Antibody design review: DUF2007 domain-containing protein from Chloroflexota

The target is a DUF2007 domain-containing protein from Chloroflexota, and the binder is an antibody Fv with a heavy and a light chain.

Target sequence: MKWEVFATAPDQLTAESWLGLMRNAGIECKLQPGDTVAFLGVSGLPTRIMARSDYVQNALTVLNAYLGNSNAISSDNETTC

Starting design, heavy and light chains: VH: DVQLQESGPSLVKPSQTLSLTCSVTGDSITSYSWSWIRKFPGNRLEYMGYVSDDGDTGYNPSLKSRISITRDTSKNQYYLDLNSVTTEDTATYYCANRLGTYWGQGTLVTVSA VL: DIVLTQSPATLSVTPGNSVSLSCRASQSVMPVLHWYQQKSHESPRLLIKYSKVRESGIPSRFRGRGRGTRFRLSINSVETEDFGMYFCQQPSLHSSTFGGGTKLEIK

A model of the two together, with the target as the first chain:
Amino acid sequence: MKWEVFATAPDQLTAESWLGLMRNAGIECKLQPGDTVAFLGVSGLPTRIMARSDYVQNALTVLNAYLGNSNAISSDNETTC
Amino acid sequence: DVQLQESGPSLVKPSQTLSLTCSVTGDSITSYSWSWIRKFPGNRLEYMGYVSDDGDTGYNPSLKSRISITRDTSKNQYYLDLNSVTTEDTATYYCANRLGTYWGQGTLVTVSA
Amino acid sequence: DIVLTQSPATLSVTPGNSVSLSCRASQSVMPVLHWYQQKSHESPRLLIKYSKVRESGIPSRFRGRGRGTRFRLSINSVETEDFGMYFCQQPSLHSSTFGGGTKLEIK
């Protein structure tokens, strides 16, 4: 079973909030090793979030529902040609 | 096709340990996280806990002093051990994957002196 | 613990009519709520995951909606095969809980 990155949060605080969301959804997730601050506080850098490969689509479903309901800023307007 | 089958005793005496086996066919148990759920008389369902594909566990806080969920990847089985049972542990026990897409048939376990 | 309260406890319906089942959570569970059907002498069957996503093979007459603390399962044009128990579940890791169930029966 593989761990796959399925999302990148803008900072570590946001990523940890998303981990809490996934835990409440019953999805095992973790932050990518090396993206977290081991020294002081939390990182302000983009932080990658991983799920088991077979849970990635479920994790995306939960995250997208959360972001859409939180008036998400990032919108993907790609049109299929 | 993934199939699950519970096995174990149907009668357990109070204060003993209830031990059940879930046998999985159709895929490796390392492909999923696995759960135990029980249904009491009166149709109340209780989530008991899970074991992940890498062996991590999580238990219902009301049970965590008495419950153990383990697995044997070479036999493709995972197990429930519930210590110090009372008559209130009488229920139908189900194994299921954590997403709830595959369920066993359930096995009734009665705790009686 | 998060308490899920399902209502009504029993719902009688004539086949062909539509129904809506309620599940209310004691605190917000986001859109993370699952619905199961359990018929007599069968194991639970997942119908709807994450409030609104139908599981593969589930007929489109089953629809879920809601977020936060109020959730509903709708069944449009109930068929005779739909009678049985319906449970909601919030699936958080260490404190997953089920509702008490709604019995859907023929009127």

Every structure and every outcome described here was computed by a model; none was measured in an experiment. Residues are numbered sequentially along each chain as shown.

Trial 1 tested the mutation heavy R98L, in the third CDR loop of the heavy chain. The starting design served as the first working design, but the model could not place it on the target with confidence, so what R98 touched is unknown. The binder carrying heavy R98L was predicted to outperform the working design, and it was carried forward. In its pose, heavy L98 packed against E28 and Y55 of the target. Leucine can rest on the ring of Y55 and the carbon chain of E28, but without a reliable earlier pose the contacts cannot explain the gain.

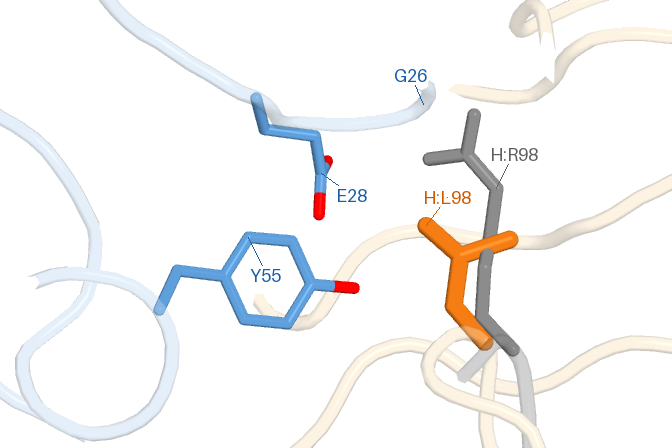
Heavy R98L, with the old side chain in gray, the new one in orange and target residues G26, E28 and Y55 in blue. Throughout, dashed lines are the polar contacts of just the one model drawn; the discussion ignores those that don't recur across predictions.

Trial 2 moved to the first heavy CDR loop with the mutation heavy S33F. In the working design, heavy S33 made a hydrogen bond to target E28. Carrying heavy S33F, the binder was predicted to form a far weaker interaction with the target than the working design did, so the mutation was dropped. The model gave no trustworthy placement for F33. Phenylalanine's side chain cannot form the hydrogen bond that serine offered to the charged E28, which probably contributed.

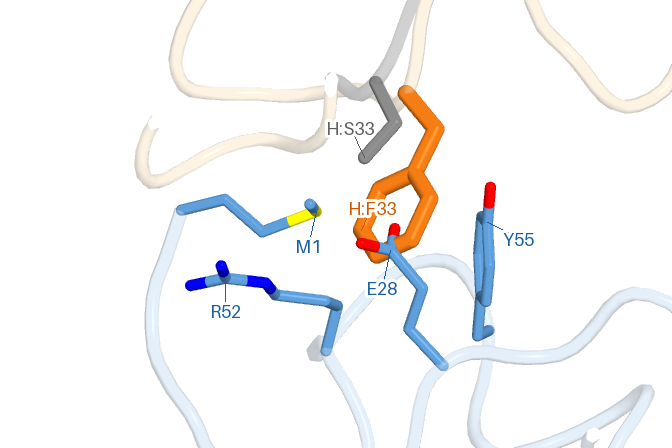
Heavy S33F, laid onto the earlier design's pose, near target residues M1, E28, R52 and Y55.

Trial 3 combined four light-chain mutations: M30F in the first CDR loop, Y50M and S51A in the second, and H94D in the third. Light M30 had packed on target L21 and Y66, and light Y50 on N58, T61 and V62. Light S51 had no lasting contact, while light H94 packed on and hydrogen-bonded to R23. Scoring the four together suggested better binding to the target, and all were carried forward. Light M50 kept the contacts of Y50, and light D94 formed a salt bridge with target R23. Light F30 and A51 showed no steady contact, although neighboring light P31 now packed on A65. Elsewhere, heavy D54 lost a salt bridge with R52 and light P91 lost its packing on A25. The new pairing of opposite charges at R23 is a plausible source of the gain, but the trial cannot separate the four.

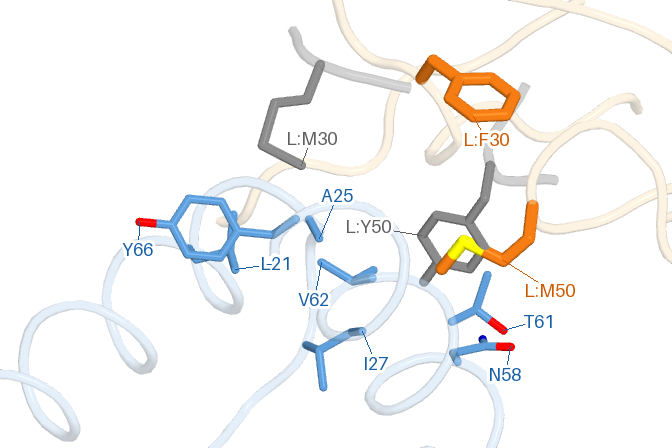
Light Y50M and light M30F, near target residues L21, A25, I27, N58, T61, V62 and Y66.

Trial 4 returned to heavy S33F on the updated working design, where heavy S33 hydrogen-bonded to both E28 and R52 of the target. Swapped in, the mutation was predicted to impair binding severely, and serine stayed. This time F33 had a defined place, packed on M1, E28, R52 and Y55, yet the hydrogen bonds were gone and heavy L98 no longer packed on E28. The likely reason is that a bulky, nonpolar ring is a poor substitute for a small polar group between two charged residues.

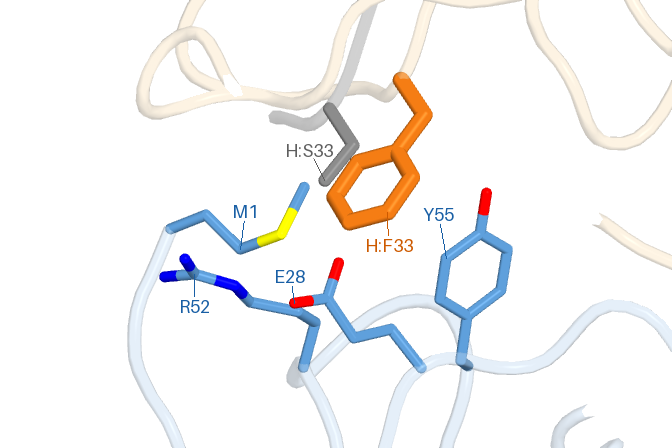
Heavy S33F on the updated design, near target residues M1, E28, R52 and Y55.

Trial 5 tested light P31I, in the first light CDR loop, where P31 packed on target A65. The predicted affinity showed a gain, and isoleucine joined the working design. Light I31 kept the packing on A65. Around it, light F30 now packed on A65 and Y66, and light K49, a framework residue, hydrogen-bonded to N58. Since position 31 touched the same residue before and after, the benefit may lie in these neighboring contacts.

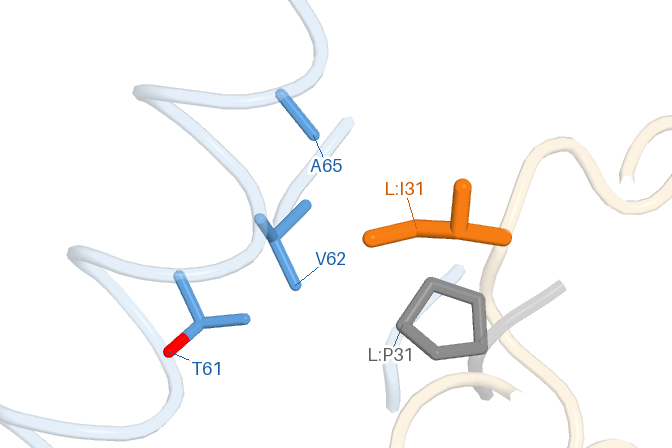
Light P31I, near target residues T61, V62 and A65.

Trial 6 combined heavy S52T, D53P and D54S, all in the second heavy CDR loop, with light F30N. Heavy S52 had only grazed target E28, heavy D53 packed on and formed a salt bridge with R52, and heavy D54 had no steady contact. Light F30 packed on L21, A65 and Y66. The binder carrying all four was predicted to fall far short of the working design, and none was kept. Heavy T52 now packed on E28 and heavy P53 still packed on R52, but without the salt bridge; heavy S54 remained idle. Light N30 had only slight contact with A65 and Y66. The heavy S33 hydrogen bond to E28 and the packing of light L93 on E28 also vanished. Losing a charge pair and an aromatic side chain together fits the drop, though their shares are unknown.

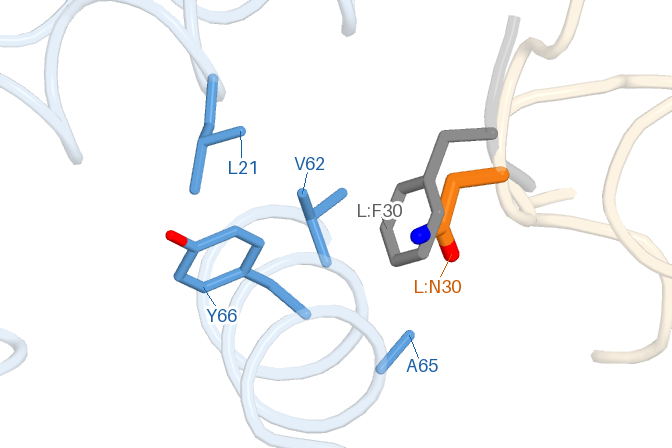
Light F30N, near target residues L21, V62, A65 and Y66.

Trial 7 combined light F30T with three mutations in the third light CDR loop: P91I, S92A and L93T. Light F30 packed on target L21, A65 and Y66, and light P91 on A25. Light S92 packed on N24 and light L93 on R23, G26 and E28; the backbones of S92 and L93 also hydrogen-bonded to the backbones of N24 and R23. Carrying these mutations, the binder was predicted to interact far more weakly than the working design, which stayed unchanged. No reliable pose came back, so the contacts cannot say which mutation did the damage.

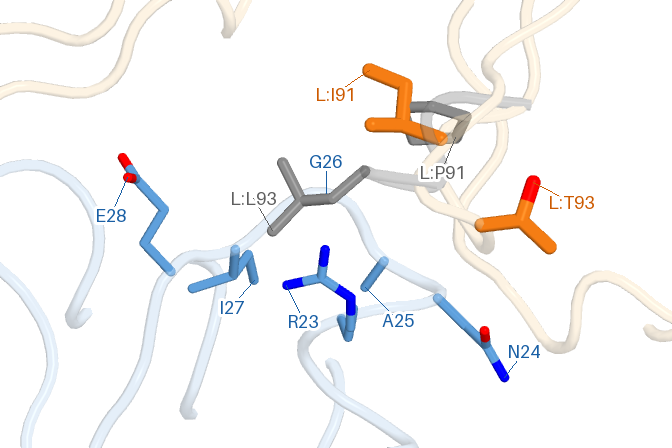
Light P91I and light L93T, laid onto the earlier design's pose, near target residues R23, N24, A25, G26, I27 and E28.

Trial 8 tested light L93Y alone, replacing the leucine that packed on target R23, G26 and E28 and paired by backbone with R23. Scoring suggested much poorer binding to the target, and leucine was retained. Light Y93 packed on R23, G26, I27 and E28, and its side chain hydrogen-bonded to the backbone of E28. Heavy Y32 also gained packing on Y55. What disappeared was the backbone hydrogen bond with R23, perhaps because the larger tyrosine disturbed the fit of the loop.

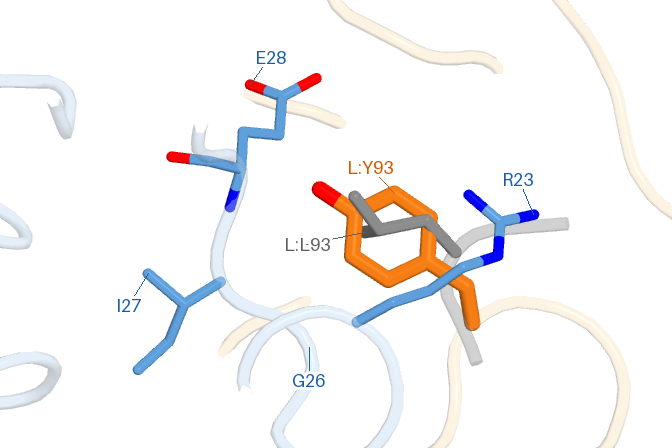
Light L93Y, near target residues R23, G26, I27 and E28.

Trial 9 tested light M50Y in the second light CDR loop, where M50 packed on target N58, T61 and V62. Swapped into the working design, the mutation was predicted to improve binding, and it was carried forward, restoring the residue found there at the start. Light Y50 packed on A25, N58 and V62, and its side chain hydrogen-bonded to the backbone of A25. Tyrosine probably helps by combining a broad ring with a polar hydroxyl, which methionine lacks.

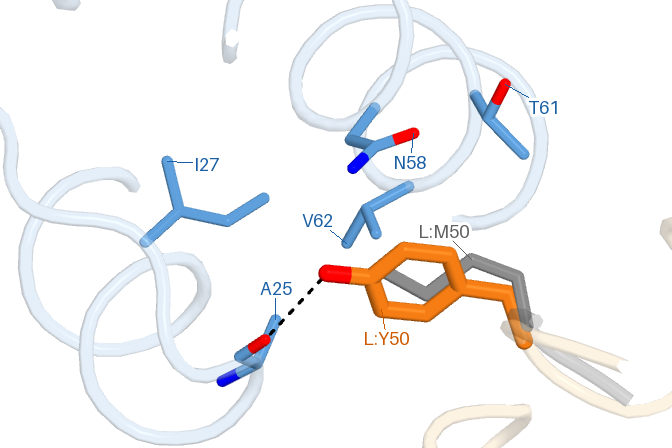
Light M50Y, near target residues A25, I27, N58, T61 and V62.

Trial 10 tested heavy L98R, the reverse of the first mutation, at a position where L98 packed on target E28. The predicted affinity was at about parity, so leucine stayed. Heavy R98 formed a salt bridge with E28, hydrogen bonds to Y55 and the backbone of G26, and packing on Y55, while heavy L99 gained packing on D54. These richer contacts brought no clear advantage; the cost of stripping water from a charged side chain may have offset them.

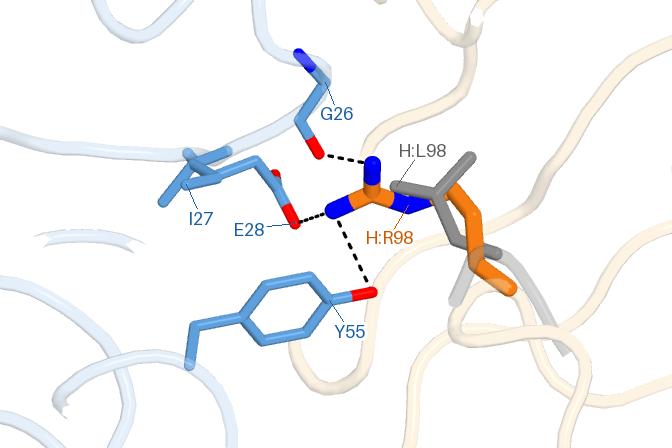
Heavy L98R, near target residues G26, I27, E28 and Y55.

Trial 11 tested heavy D54E in the second heavy CDR loop, where D54 made only slight contact with target R52. The binder carrying it was predicted to match the working design closely, and aspartate was kept. Heavy E54 formed a salt bridge with R52 and both packed on and hydrogen-bonded to W3. The longer acidic side chain probably reaches farther, but the contacts do not show why this brought no gain.

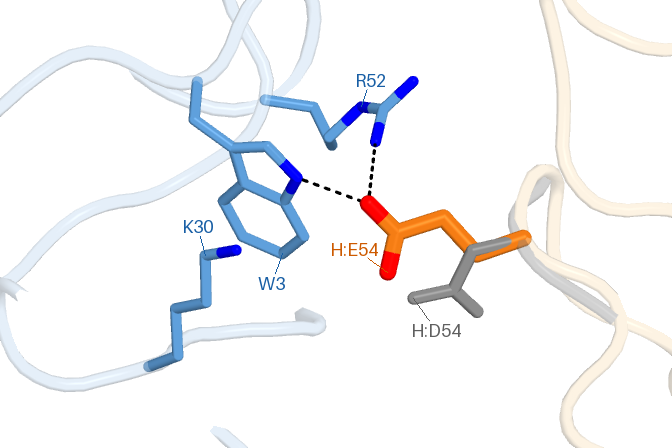
Heavy D54E, near target residues W3, K30 and R52.

Trial 12 tested light V53W in the second light CDR loop, where V53 just brushed target T61. Carrying it, the binder was predicted to interact about as strongly as the working design, and valine remained. Light W53 packed on T61. One added contact with a small residue, perhaps at the edge of the interface, may simply be worth little.

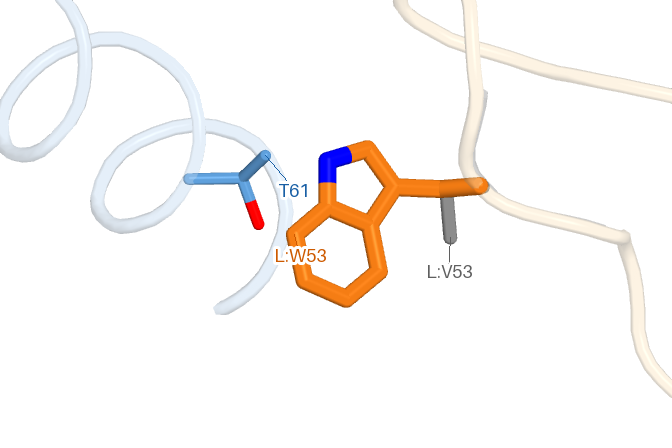
Light V53W, near target residue T61.

Trial 13 combined heavy Y50E, in the second heavy CDR loop, with light P91N, S92T and L93I. Heavy Y50 lightly touched target R23 and E28, and light P91 lightly touched N24, A25 and G26. Light S92 packed on N24, while light L93 packed on R23, G26 and E28 and paired by backbone with R23. Scoring the set suggested far poorer binding, and all four were rejected. The binder shifted on the target. Heavy E50 had no steady contact, light N91 and T92 had only slight ones, and light I93 packed on N24 instead. Light I31 gained packing on T61, and light R67 a hydrogen bond to the backbone of A65. Lost were the heavy S33 hydrogen bond to E28, heavy D53 packing on R52 and the light D94 salt bridge with R23. The shift fits the drop, but no single mutation can be blamed.

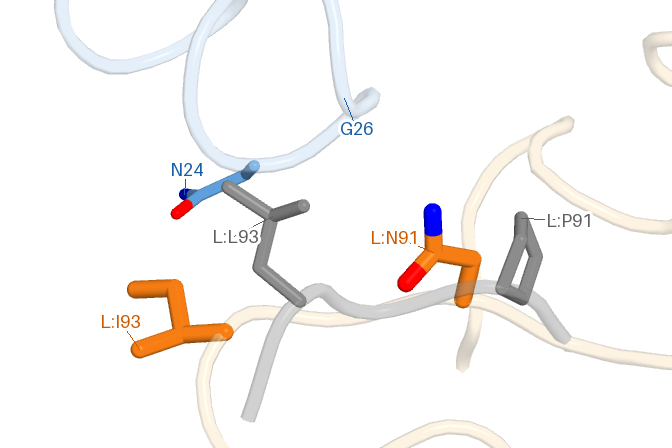
Light L93I and light P91N, with the old binder laid onto the new pose, near target residues N24 and G26.

Trial 14 tested light P91E alone, at the proline that lightly touched target N24, A25 and G26. Swapped in, it was predicted to weaken binding greatly, and proline stayed. Light E91 touched the same three residues just as lightly, but the heavy S33 hydrogen bond to E28 and the light Y50 packing on A25 were lost. A negative charge in place of a nonpolar proline probably suits this spot poorly.

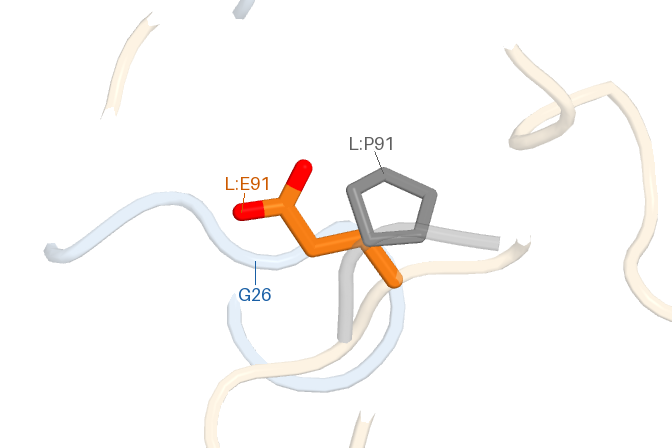
Light P91E, with the old binder laid onto the new pose, near target residue G26.

Trial 15 tested light F30E in the first light CDR loop, where F30 packed on target L21, A65 and Y66. The predicted affinity showed a loss, and phenylalanine was kept. Light E30 had no steady contact with the target. A charged side chain is a poor match for this largely nonpolar patch.

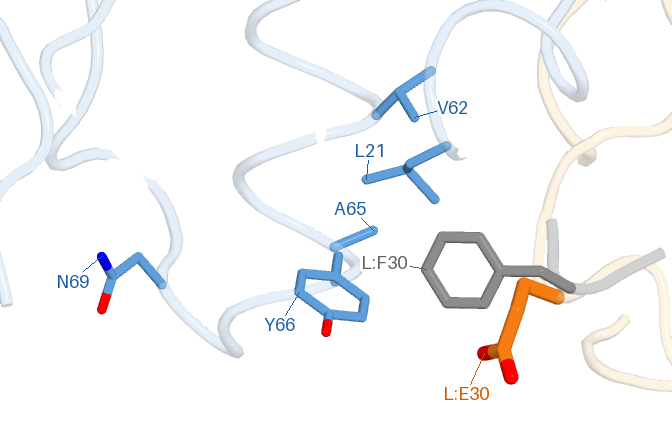
Light F30E, near target residues L21, V62, A65, Y66 and N69.

The best design overall was therefore the one reached in trial 9, predicted to bind far better than the starting design. It differs from the start by heavy R98L and light M30F, P31I, S51A and H94D.

Final design, heavy and light chains: VH: DVQLQESGPSLVKPSQTLSLTCSVTGDSITSYSWSWIRKFPGNRLEYMGYVSDDGDTGYNPSLKSRISITRDTSKNQYYLDLNSVTTEDTATYYCANLLGTYWGQGTLVTVSA VL: DIVLTQSPATLSVTPGNSVSLSCRASQSVFIVLHWYQQKSHESPRLLIKYAKVRESGIPSRFRGRGRGTRFRLSINSVETEDFGMYFCQQPSLDSSTFGGGTKLEIK

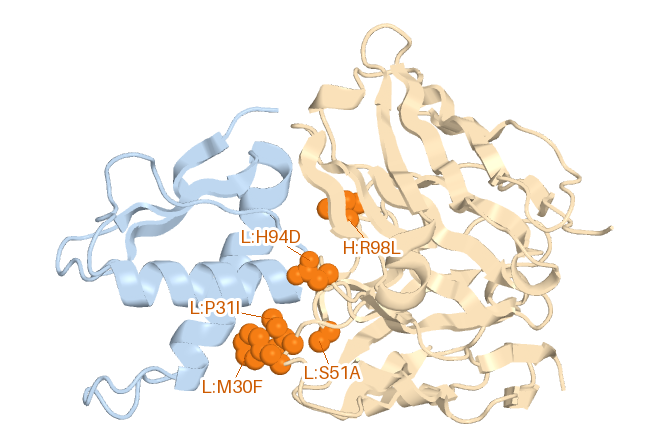
The whole final complex, with the target in pale blue, the binder in pale orange and the side chains that differ from the start as orange spheres.

For this target, the predictions favor a binder that matches two kinds of surface. Around L21, A65 and Y66, they favor nonpolar side chains from the first light loop: phenylalanine at light 30, where glutamate alone did worse, and isoleucine over proline at light 31. Tyrosine at light 50 was preferred to methionine, with its ring near N58 and V62 and its hydrogen bond to the backbone of A25.

Around the charged residues R23, E28 and R52, the predictions favor small or complementary groups. Heavy S33 should stay small and polar, since phenylalanine failed there twice. Acidic residues at light 94 and heavy 53 pair sensibly with R23 and R52, though both were changed only alongside other mutations. Heavy 98 accepted leucine or arginine about equally in the later design. In the third light loop, the predictions favor keeping L93 and P91: tyrosine at 93 and glutamate at 91 each did much worse alone, while other replacements were tried only in groups. Finally, a new contact is not a reliable sign of a gain, as heavy D54E and light V53W showed; preserving the loop's fit against R23 through E28 looks the safer priority.